Design review of a minibinder against a bacterial Aha1-like domain

The target is an Activator of Hsp90 ATPase homologue 1/2-like C-terminal domain-containing protein from the Terrabacteria group, or possibly one domain of it.

Target sequence: MTGFVATAETEIAASPERVWEVLTDPAQIRRFMFGAEVDTDWQPGSPIVWQGEYEGTRYEDKGTILAADPGKLLKLTHYSPLGGAPDLPENYHTLTYELTASEAGTHLSLSQDNNASPDEAEHARSMWTGHVDGIRAAAEGG

Starting binder, 90 residues: NEEEKIEEVLEDVKDIVEEVLGEKGFTKEDQKKFFKIIKEALKNKNLDEAEKEAFKAIKEVFGEDGDEELLNFLPYFLYVLFRIIRIRLQ

Here is the predicted structure of the unmutated complex.
């Protein structure tokens, strides 16, 4: 494993099953990912494609589902052409969502690997903190 | 030309910032501060460096107020905005 890992975490007042529903429901994904459309069957080995459109501007990211264990673990790879690096395996990130039942509901942890420096990992952590806060709001009824 | 493209992109970004931050209940002062961060960052023609500059400026401009919701949201929103900017300036 090369690169630095960024981790964002939050406590969610909802069951792991509810958090999983939010993570994998296209309607909810549009809400916490600024309108992004997801295309996948959520099966290990399958592709995942995110297509975003905002104010007439479209973008597309892609990856592969590595693990999908309902209510426990979603692991996938992610590549964006907008990052400027070529579409090669070494330029992908692995995103790992871990859901753990807690007394208050669910502890959600999201990790991204393959950040080139501590500063880039901190930038990713800050960005993903906003993302997991959006998931929390959606899961809690928001 | 590139300067004209940047001005057009900045007009779109301003509208998006006002709409999104306004909907979330952030003040017009915060909206203007955030837009200004992006406008200043785009003076750097290297978009990767511009995004990094904008990201760091968020903490400098908003960090002393202690508004955790704003500090958590703006980096993610900045990421989304720079995806739009990159496409428009291609």
């Amino acid at each position: 494993m090369t690169g630095f890992v960024a981790t964002a975490e939050t406590e969610i007042a909802a069951s792991p099953e509810r958090v999983w529903e939010v993570l994998t429901d296209p309607a909810q994904i549009r809400r916490f990912m600024f309108g992004a459309e997801v295309d996948t069957d959520w099966q290990p080995g399958s592709p995942i494609v995110w297509q975003g459109e905002y104010e007439g501007t479209r973008y597309e990211d892609k990856g592969t589902i590595l693990a999908a264990d309902p209510g426990k673990l979603l692991k996938l790879t992610h590549y964006s052409p907008l990052g400027g690096a070529p579409d090669l395996p070494e330029n992908y990130h692995t995103l790992t969502y871990e859901l753990t039942a807690s007394e208050a509901g669910t502890h959600l942890s999201l990790s991204q690997d393959n950040n080139a420096s501590p500063d880039e990992a901190e930038h990713a952590r800050s960005m993903w903190t906003g993302h997991v806060d959006g998931i929390r709001a959606a899961a809690e009824g928001g | 030309n590139e300067e004209e493209k940047i001005e057009e992109v900045l007009e779109d970004v301003k509208d998006i910032v006002e709409e999104v931050l306004g909907e979330k209940g952030f003040t017009k002062e915060d909206q203007k501060k955030f837009f200004k961060i992006i406008k200043e960052a785009l003076k750097n023609k290297n978009l990767d460096e511009a995004e990094k500059e904008a990201f760091k400026a968020i903490k400098e401009v908003f960090g002393e107020d202690g508004d955790e919701e704003l500090l958590n949201f703006l980096p993610y929103f900045l990421y989304v905005l720079f995806r739009i900017i990159r496409i428009r300036l291609q």

The site spans helices, strands and loops of the target. In the middle are Phe34, Met127, Gly130 and His131. One side is a largely polar helical face carrying Glu120, Glu122, His123, Ser126, Asp133 and Arg136. The other holds the strand residues Tyr54, Thr57, Tyr59 and Asp61, with Glu55, Ser80 and Leu82 nearby. The binder lays its fourth helix across this surface, with helices 1 and 3 at the edges.

All structures and outcomes here are computed, so any change in binding is a prediction rather than a measurement. Each design is made from the best one so far, called the template, and compared with it. Mutations always refer to the binder.

Design 1 is Glu51Met + Lys59Asp, both in helix 3. Glu51 only grazes target His123, while Lys59 forms a salt bridge with Glu122 and lies near Arg125. In this variant, the binder's predicted hold on the target is far weaker. No reliable bound arrangement emerges. Aspartate may repel target Glu122, but its effect cannot be separated from that of the methionine.

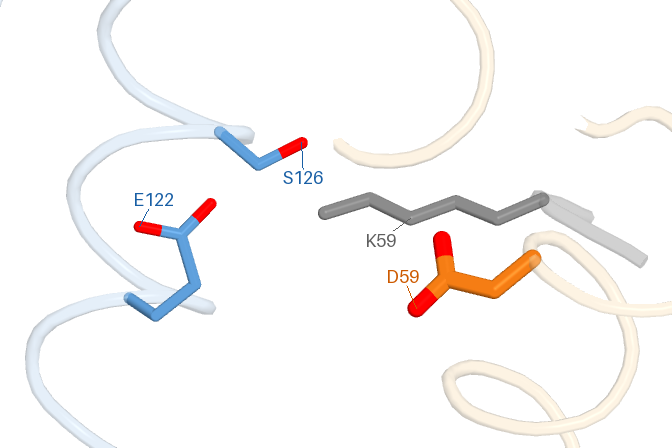
Lys59Asp near target Glu122 and Ser126, with the old side chain in gray, the new one in orange and target residues in blue. Dashes in these pictures mark polar contacts in a single prediction; the text counts only contacts that most of the models share.

Design 2 is Phe73Tyr, in helix 4, where the phenylalanine rests against target Phe34. For this mutant, computed binding is greatly diminished. The binder cannot be placed with confidence, so no contacts explain why an added hydroxyl costs so much on this template.

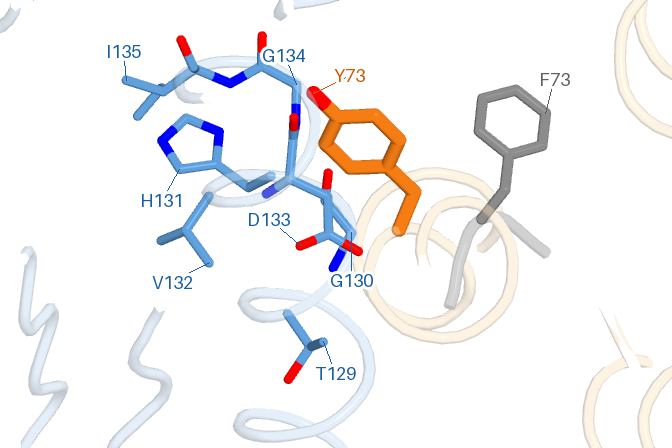
Phe73Tyr, laid onto the template's pose, with target residues Thr129 to Ile135.

Design 3 is Glu51Gly, at the helix 3 position that brushes target His123. The variant's predicted affinity appears far lower than the template's. Its position on the target is uncertain. With so little contact to lose, the likelier cause is that flexible glycine destabilizes the helix.

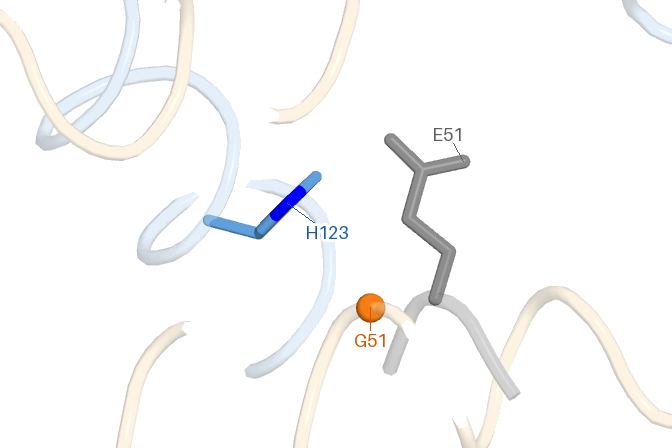
Glu51Gly, laid onto the template's pose, with target His123.

Design 4 is Ile16Glu + Tyr76Lys. Ile16, in helix 1, leans on target Tyr54. Tyr76, in helix 4, sits among target Phe34, Met127, Gly130 and His131, and hydrogen bonds to His131 and the Phe32 backbone. With these mutations, the binder's modelled hold is much weaker. No convincing complex forms. Both put a charge where an uncharged side chain was packed, which probably carries a desolvation cost, though either could be responsible.

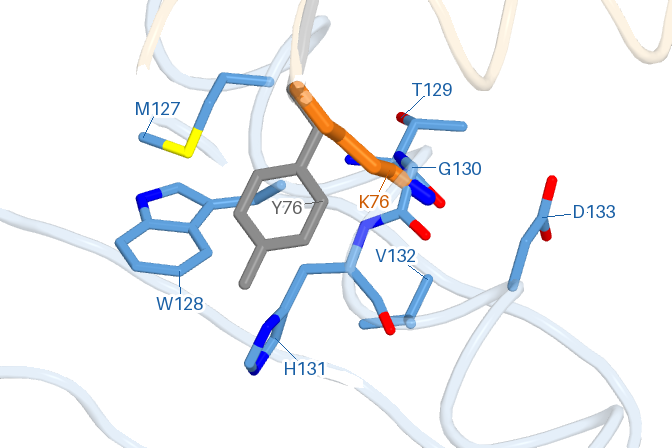
Tyr76Lys, laid onto the template's pose, with target residues Met127 to Asp133.

Design 5 is Glu19Arg + Phe77Ile. Glu19, in helix 1, lies near the like charge of target Glu55, and Phe77, in helix 4, contacts target Phe34. The mutant's predicted binding is diminished. Arg19 gains a salt bridge to Glu55, Ile77 still meets Phe34, and binder Val80 reaches target Tyr54. These contacts do not explain the loss; perhaps isoleucine fits Phe34 less well than an aromatic ring does.

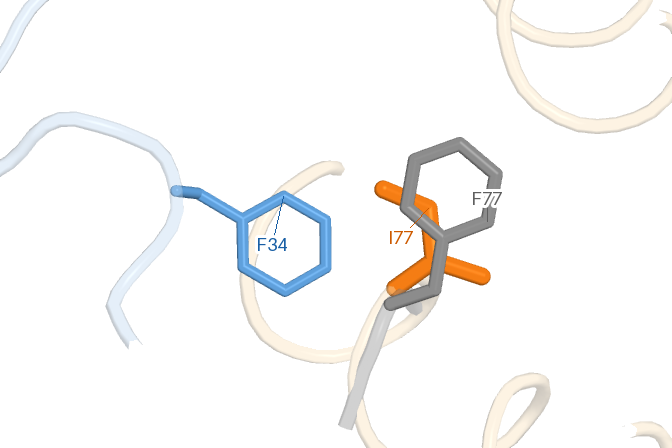
Phe77Ile beside target Phe34.

Design 6 is Arg86Leu, near the end of helix 4, where the arginine makes glancing contact with target Leu82. Computed affinity seems far lower than the template's. There is no dependable pose to interpret. One possibility is that the binder needs a polar side chain here for its own structure.

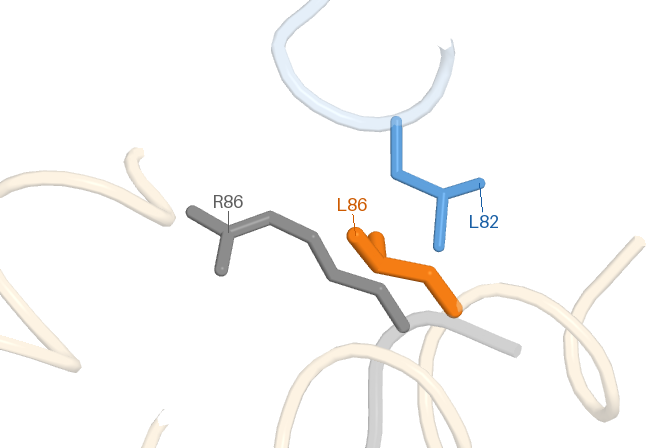
Arg86Leu beside target Leu82.

Design 7 is Pro75Ile. The proline lies within helix 4, against target Ser126. In this variant, the binder's hold is predicted to be stronger, and it becomes the template. Ile75 keeps the Ser126 contact. Binder Asp12 and Asp15 come close to target Glu55, while binder Lys59 loses its bridge to Glu122 and Phe55 leaves Ser126. Proline cannot donate a backbone hydrogen bond, so replacing it plausibly makes the main binding helix more regular.

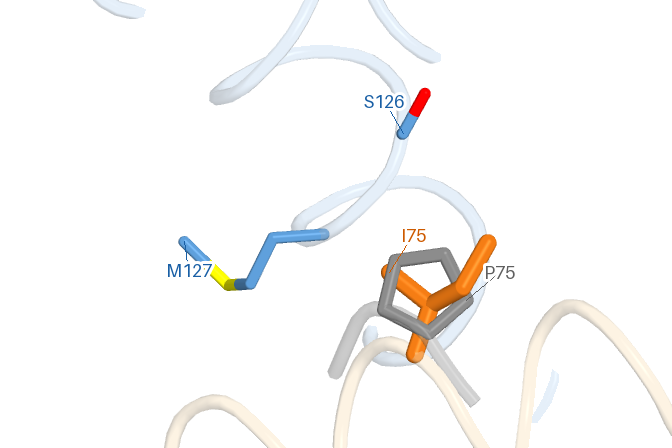
Pro75Ile with target Ser126 and Met127.

Design 8 is Arg83Tyr. This helix 4 arginine lies along target Tyr59 and Leu82, forms a salt bridge with Asp61 and hydrogen bonds to Ser80. The mutant's modelled binding is sharply diminished. No trustworthy placement is found. A bulky neutral ring probably fits poorly here and leaves Asp61 without its positive partner.

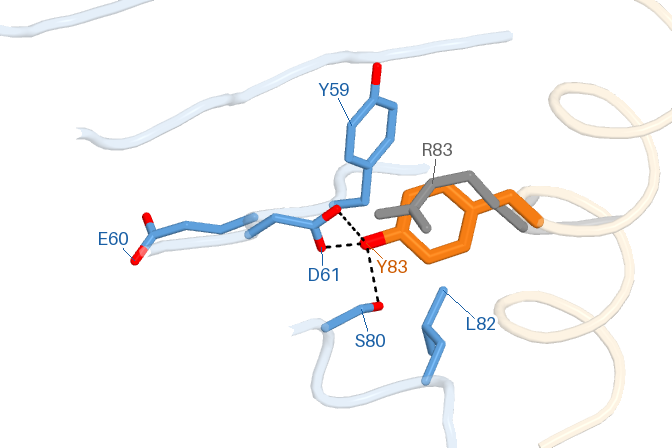
Arg83Tyr with target Tyr59, Asp61, Ser80 and Leu82.

Design 9 is Phe73Tyr on the template carrying Ile75, where Phe73 still touches target Phe34. Predicted affinity appears higher than the template's, and the mutation is carried forward. Tyr73 stays against Phe34, and binder Val80 gains contact with target Tyr54. The hydroxyl shows no hydrogen bond to the target, so the source of the gain is unclear. The contrast with design 2 suggests that the effect depends on the shape of the helix around position 75.

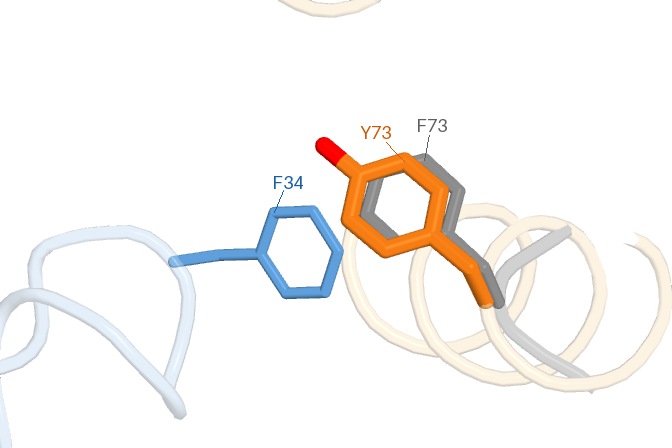
Phe73Tyr beside target Phe34.

Design 10 is Phe55Tyr, in helix 3, where the ring rests on target His123. In this variant, the binder's computed hold is essentially unchanged, and the template stays. Tyr55 keeps His123 and hydrogen bonds to target Ser126. However, binder Lys59 loses its own bond to Ser126, and binder Asn72 loses one to Asp133, so gains and losses may cancel.

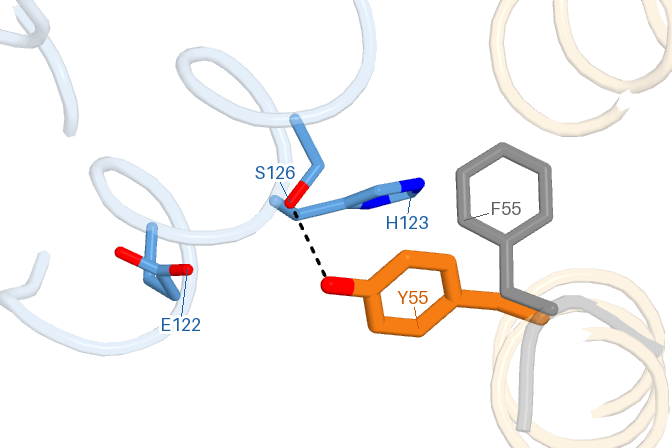
Phe55Tyr with target Glu122, His123 and Ser126.

Design 11 is Glu69Val + Ile84Leu, toward opposite ends of helix 4. Glu69 forms a salt bridge with target Arg136, and Ile84 fits against target Tyr54, Thr57 and Tyr59. For this mutant, predicted binding is greatly diminished. Val69 hardly reaches target Asp133, and Leu84 retains only Thr57. Leucine's different branching may fit the tyrosines poorly, but the lost bridge or valine's low helix propensity could also contribute.

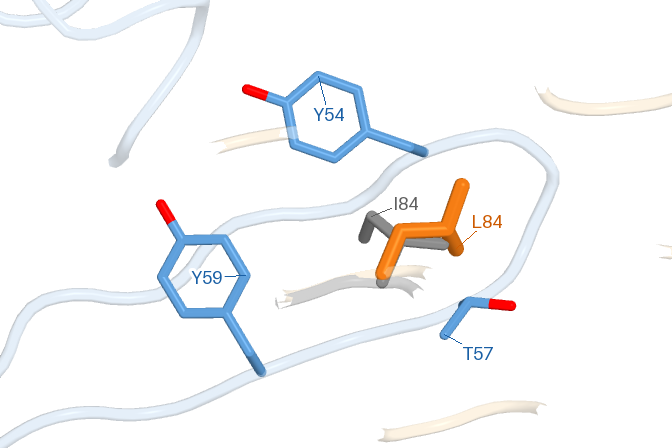
Ile84Leu with target Tyr54, Thr57 and Tyr59.

Design 12 is Glu69Arg + Arg83Lys. Glu69 pairs with target Arg136, while Arg83 engages target Tyr59, Asp61, Ser80 and Leu82. Modelled affinity seems higher than the template's, and both mutations are kept. Arg69 lies against target Asp133 and Arg136, despite sharing the latter's charge. Lys83 preserves the packing and the Asp61 bridge, though it lacks the Ser80 bond here. Neither mutation can be credited alone, but together with design 8 this suggests that a flexible positive side chain suits position 83.

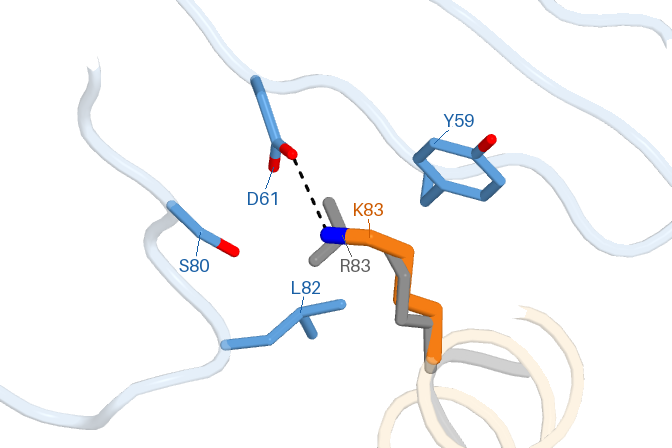
Arg83Lys with target Tyr59, Asp61, Ser80 and Leu82.

Design 13 is Phe55Tyr on this newer template, where Phe55 touches target His123, Ser126 and Met127. The binder's predicted hold is about the same, and the mutation is not adopted. Tyr55 again hydrogen bonds to Ser126 as binder Lys59 lets go of it, and the Met127 contact passes to binder Ile75. This looks like an even exchange.

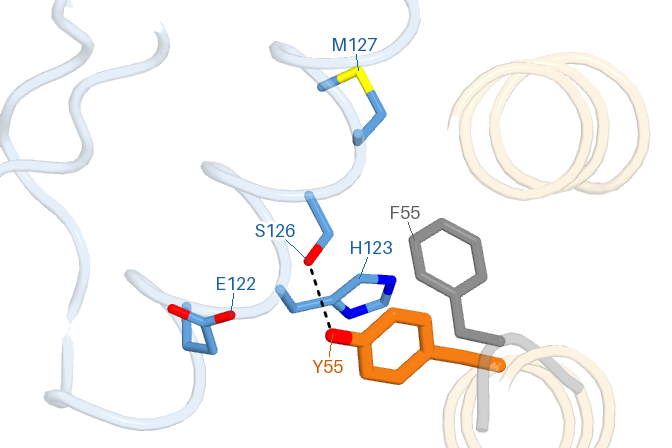
Phe55Tyr with target Glu122, His123, Ser126 and Met127.

Design 14 is Phe55Tyr + Ile87Ala. Phe55 has the same partners as before, and Ile87, at the end of helix 4, contacts target Thr57, Tyr59 and Leu82. The mutant's computed binding is enhanced, and it becomes the template. Tyr55 now touches only His123 and Ala87 only Leu82, while binder Arg69 gains a salt bridge to target Asp133. Since Phe55Tyr alone is neutral on the same template, the gain points to Ile87Ala, by itself or in combination. A smaller side chain at one end of the helix may let the rest settle better.

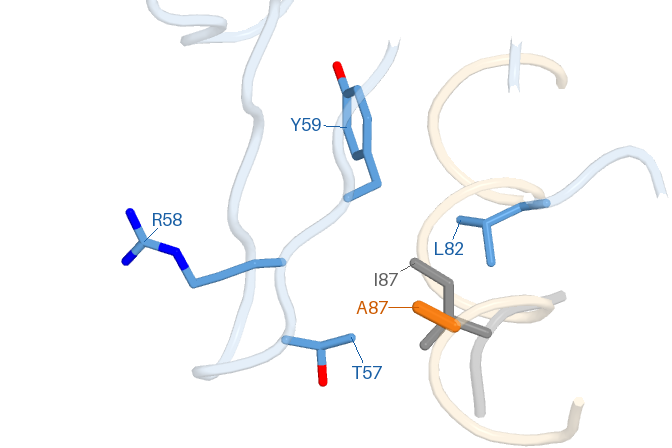
Ile87Ala with target Thr57, Arg58, Tyr59 and Leu82.

Design 15 is Val80Met, in the middle of helix 4, where the valine meets target Phe34. Predicted affinity appears about equal to the template's, and valine is retained. Met80 reaches target Met33 as well as Phe34, while helix 1 loses some contact with target Glu55. There seems to be room for a longer hydrophobic side chain, but no net benefit.

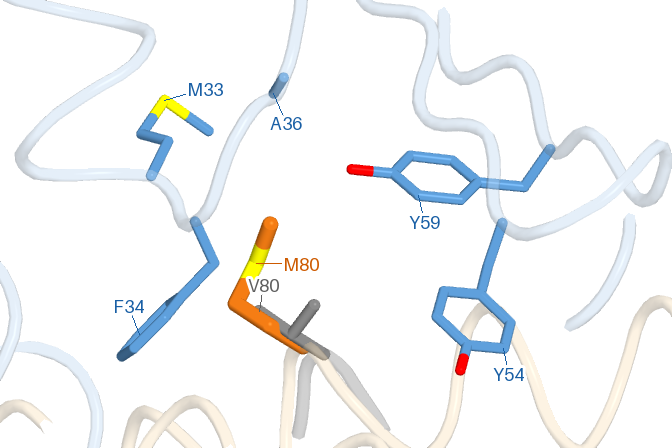
Val80Met with target Met33, Phe34, Tyr54 and Tyr59.

Design 16 is Tyr76Phe. In the template, Tyr76 nestles among target Met33, Phe34, Met127, Gly130 and His131, and hydrogen bonds to His131. In this variant, the binder's modelled hold is weaker. Phe76 keeps the same neighbours but lacks the hydrogen bond, and binder Arg69 loses its bridge to target Asp133. Only the hydroxyl is removed, so its bond to His131 probably helps to seat the helix.

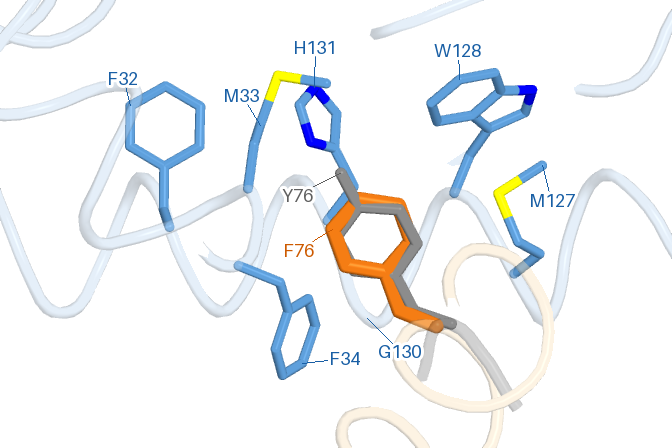
Tyr76Phe with target Met33, Phe34, Met127, Gly130 and His131.

Design 17 is Arg69Glu + Tyr76Phe. Arg69 bridges to target Asp133 and lies against Arg136, while Tyr76 occupies the central pocket, bonded to target His131. The mutant's predicted binding is diminished. Glu69 pairs with Arg136 again, and Phe76 lacks both the His131 bond and contact with target Met33. Tyr76Phe could account for the loss, and the alternative salt bridge apparently does not make up for it.

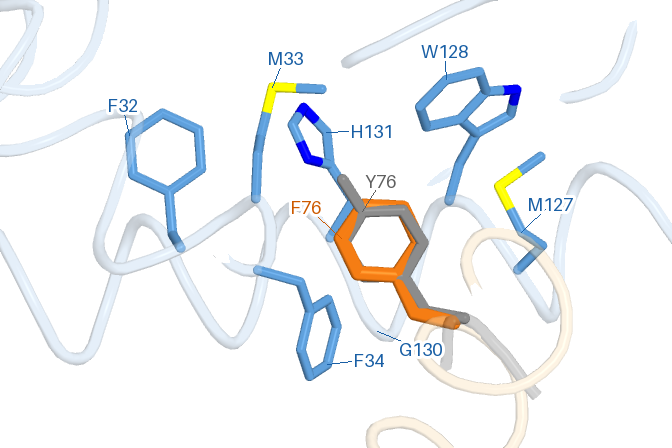
Tyr76Phe with target Phe32, Met33, Phe34, Met127 and His131.

Design 18 is Asp15Lys, in helix 1, where the aspartate sits near the like charge of target Glu55. Computed affinity seems about the same as the template's, which is retained. Lys15 touches Glu55 without forming a salt bridge. Water may screen the charges at this edge enough that their sign matters little.

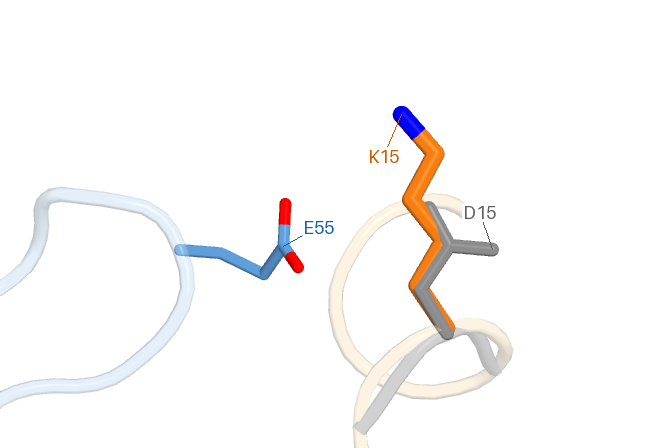
Asp15Lys beside target Glu55.

The best overall is design 14, which carries Phe55Tyr + Glu69Arg + Phe73Tyr + Pro75Ile + Arg83Lys + Ile87Ala. It is predicted to bind far better than the starting binder, and its interface is modelled with confidence.

Its sequence: NEEEKIEEVLEDVKDIVEEVLGEKGFTKEDQKKFFKIIKEALKNKNLDEAEKEAYKAIKEVFGEDGDERLLNYLIYFLYVLFKIIRARLQ

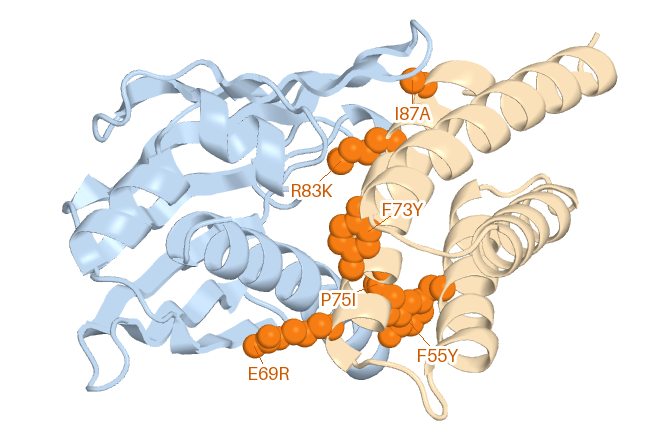
The whole final complex, with the target in pale blue, the binder in pale orange and the side chains that differ from the start as orange spheres.

Against this target, the predictions favor an interface carried by helix 4, with isoleucine rather than proline at binder position 75. At its centre they favor tyrosine at 76, packed between target Phe34 and Met127 and hydrogen bonded to His131. Around target Phe34, the preferred binder residues are aromatics at 73 and probably 77, with valine or methionine at 80. Tyrosine at 73 is favored only after the proline is replaced.

Toward the target's strands, the predictions favor lysine or arginine at binder position 83 to pair with Asp61, isoleucine at 84 against Tyr54 and Tyr59, and a small residue at 87. At the other end, arginine at 69 can pair with target Asp133. The preferences at 69, 77, 84 and 87 rest on paired mutations and are less certain. Either phenylalanine or tyrosine serves at 55, against target His123.

The predictions disfavor tyrosine at binder position 83, phenylalanine at 76, charges introduced together at 16 and 76, and possibly an acid at 59. They also disfavor glycine at 51 and leucine at 86, although the original residues there scarcely meet the target. Positive charges placed opposite target Glu55 bring no predicted gain in the designs that carry them.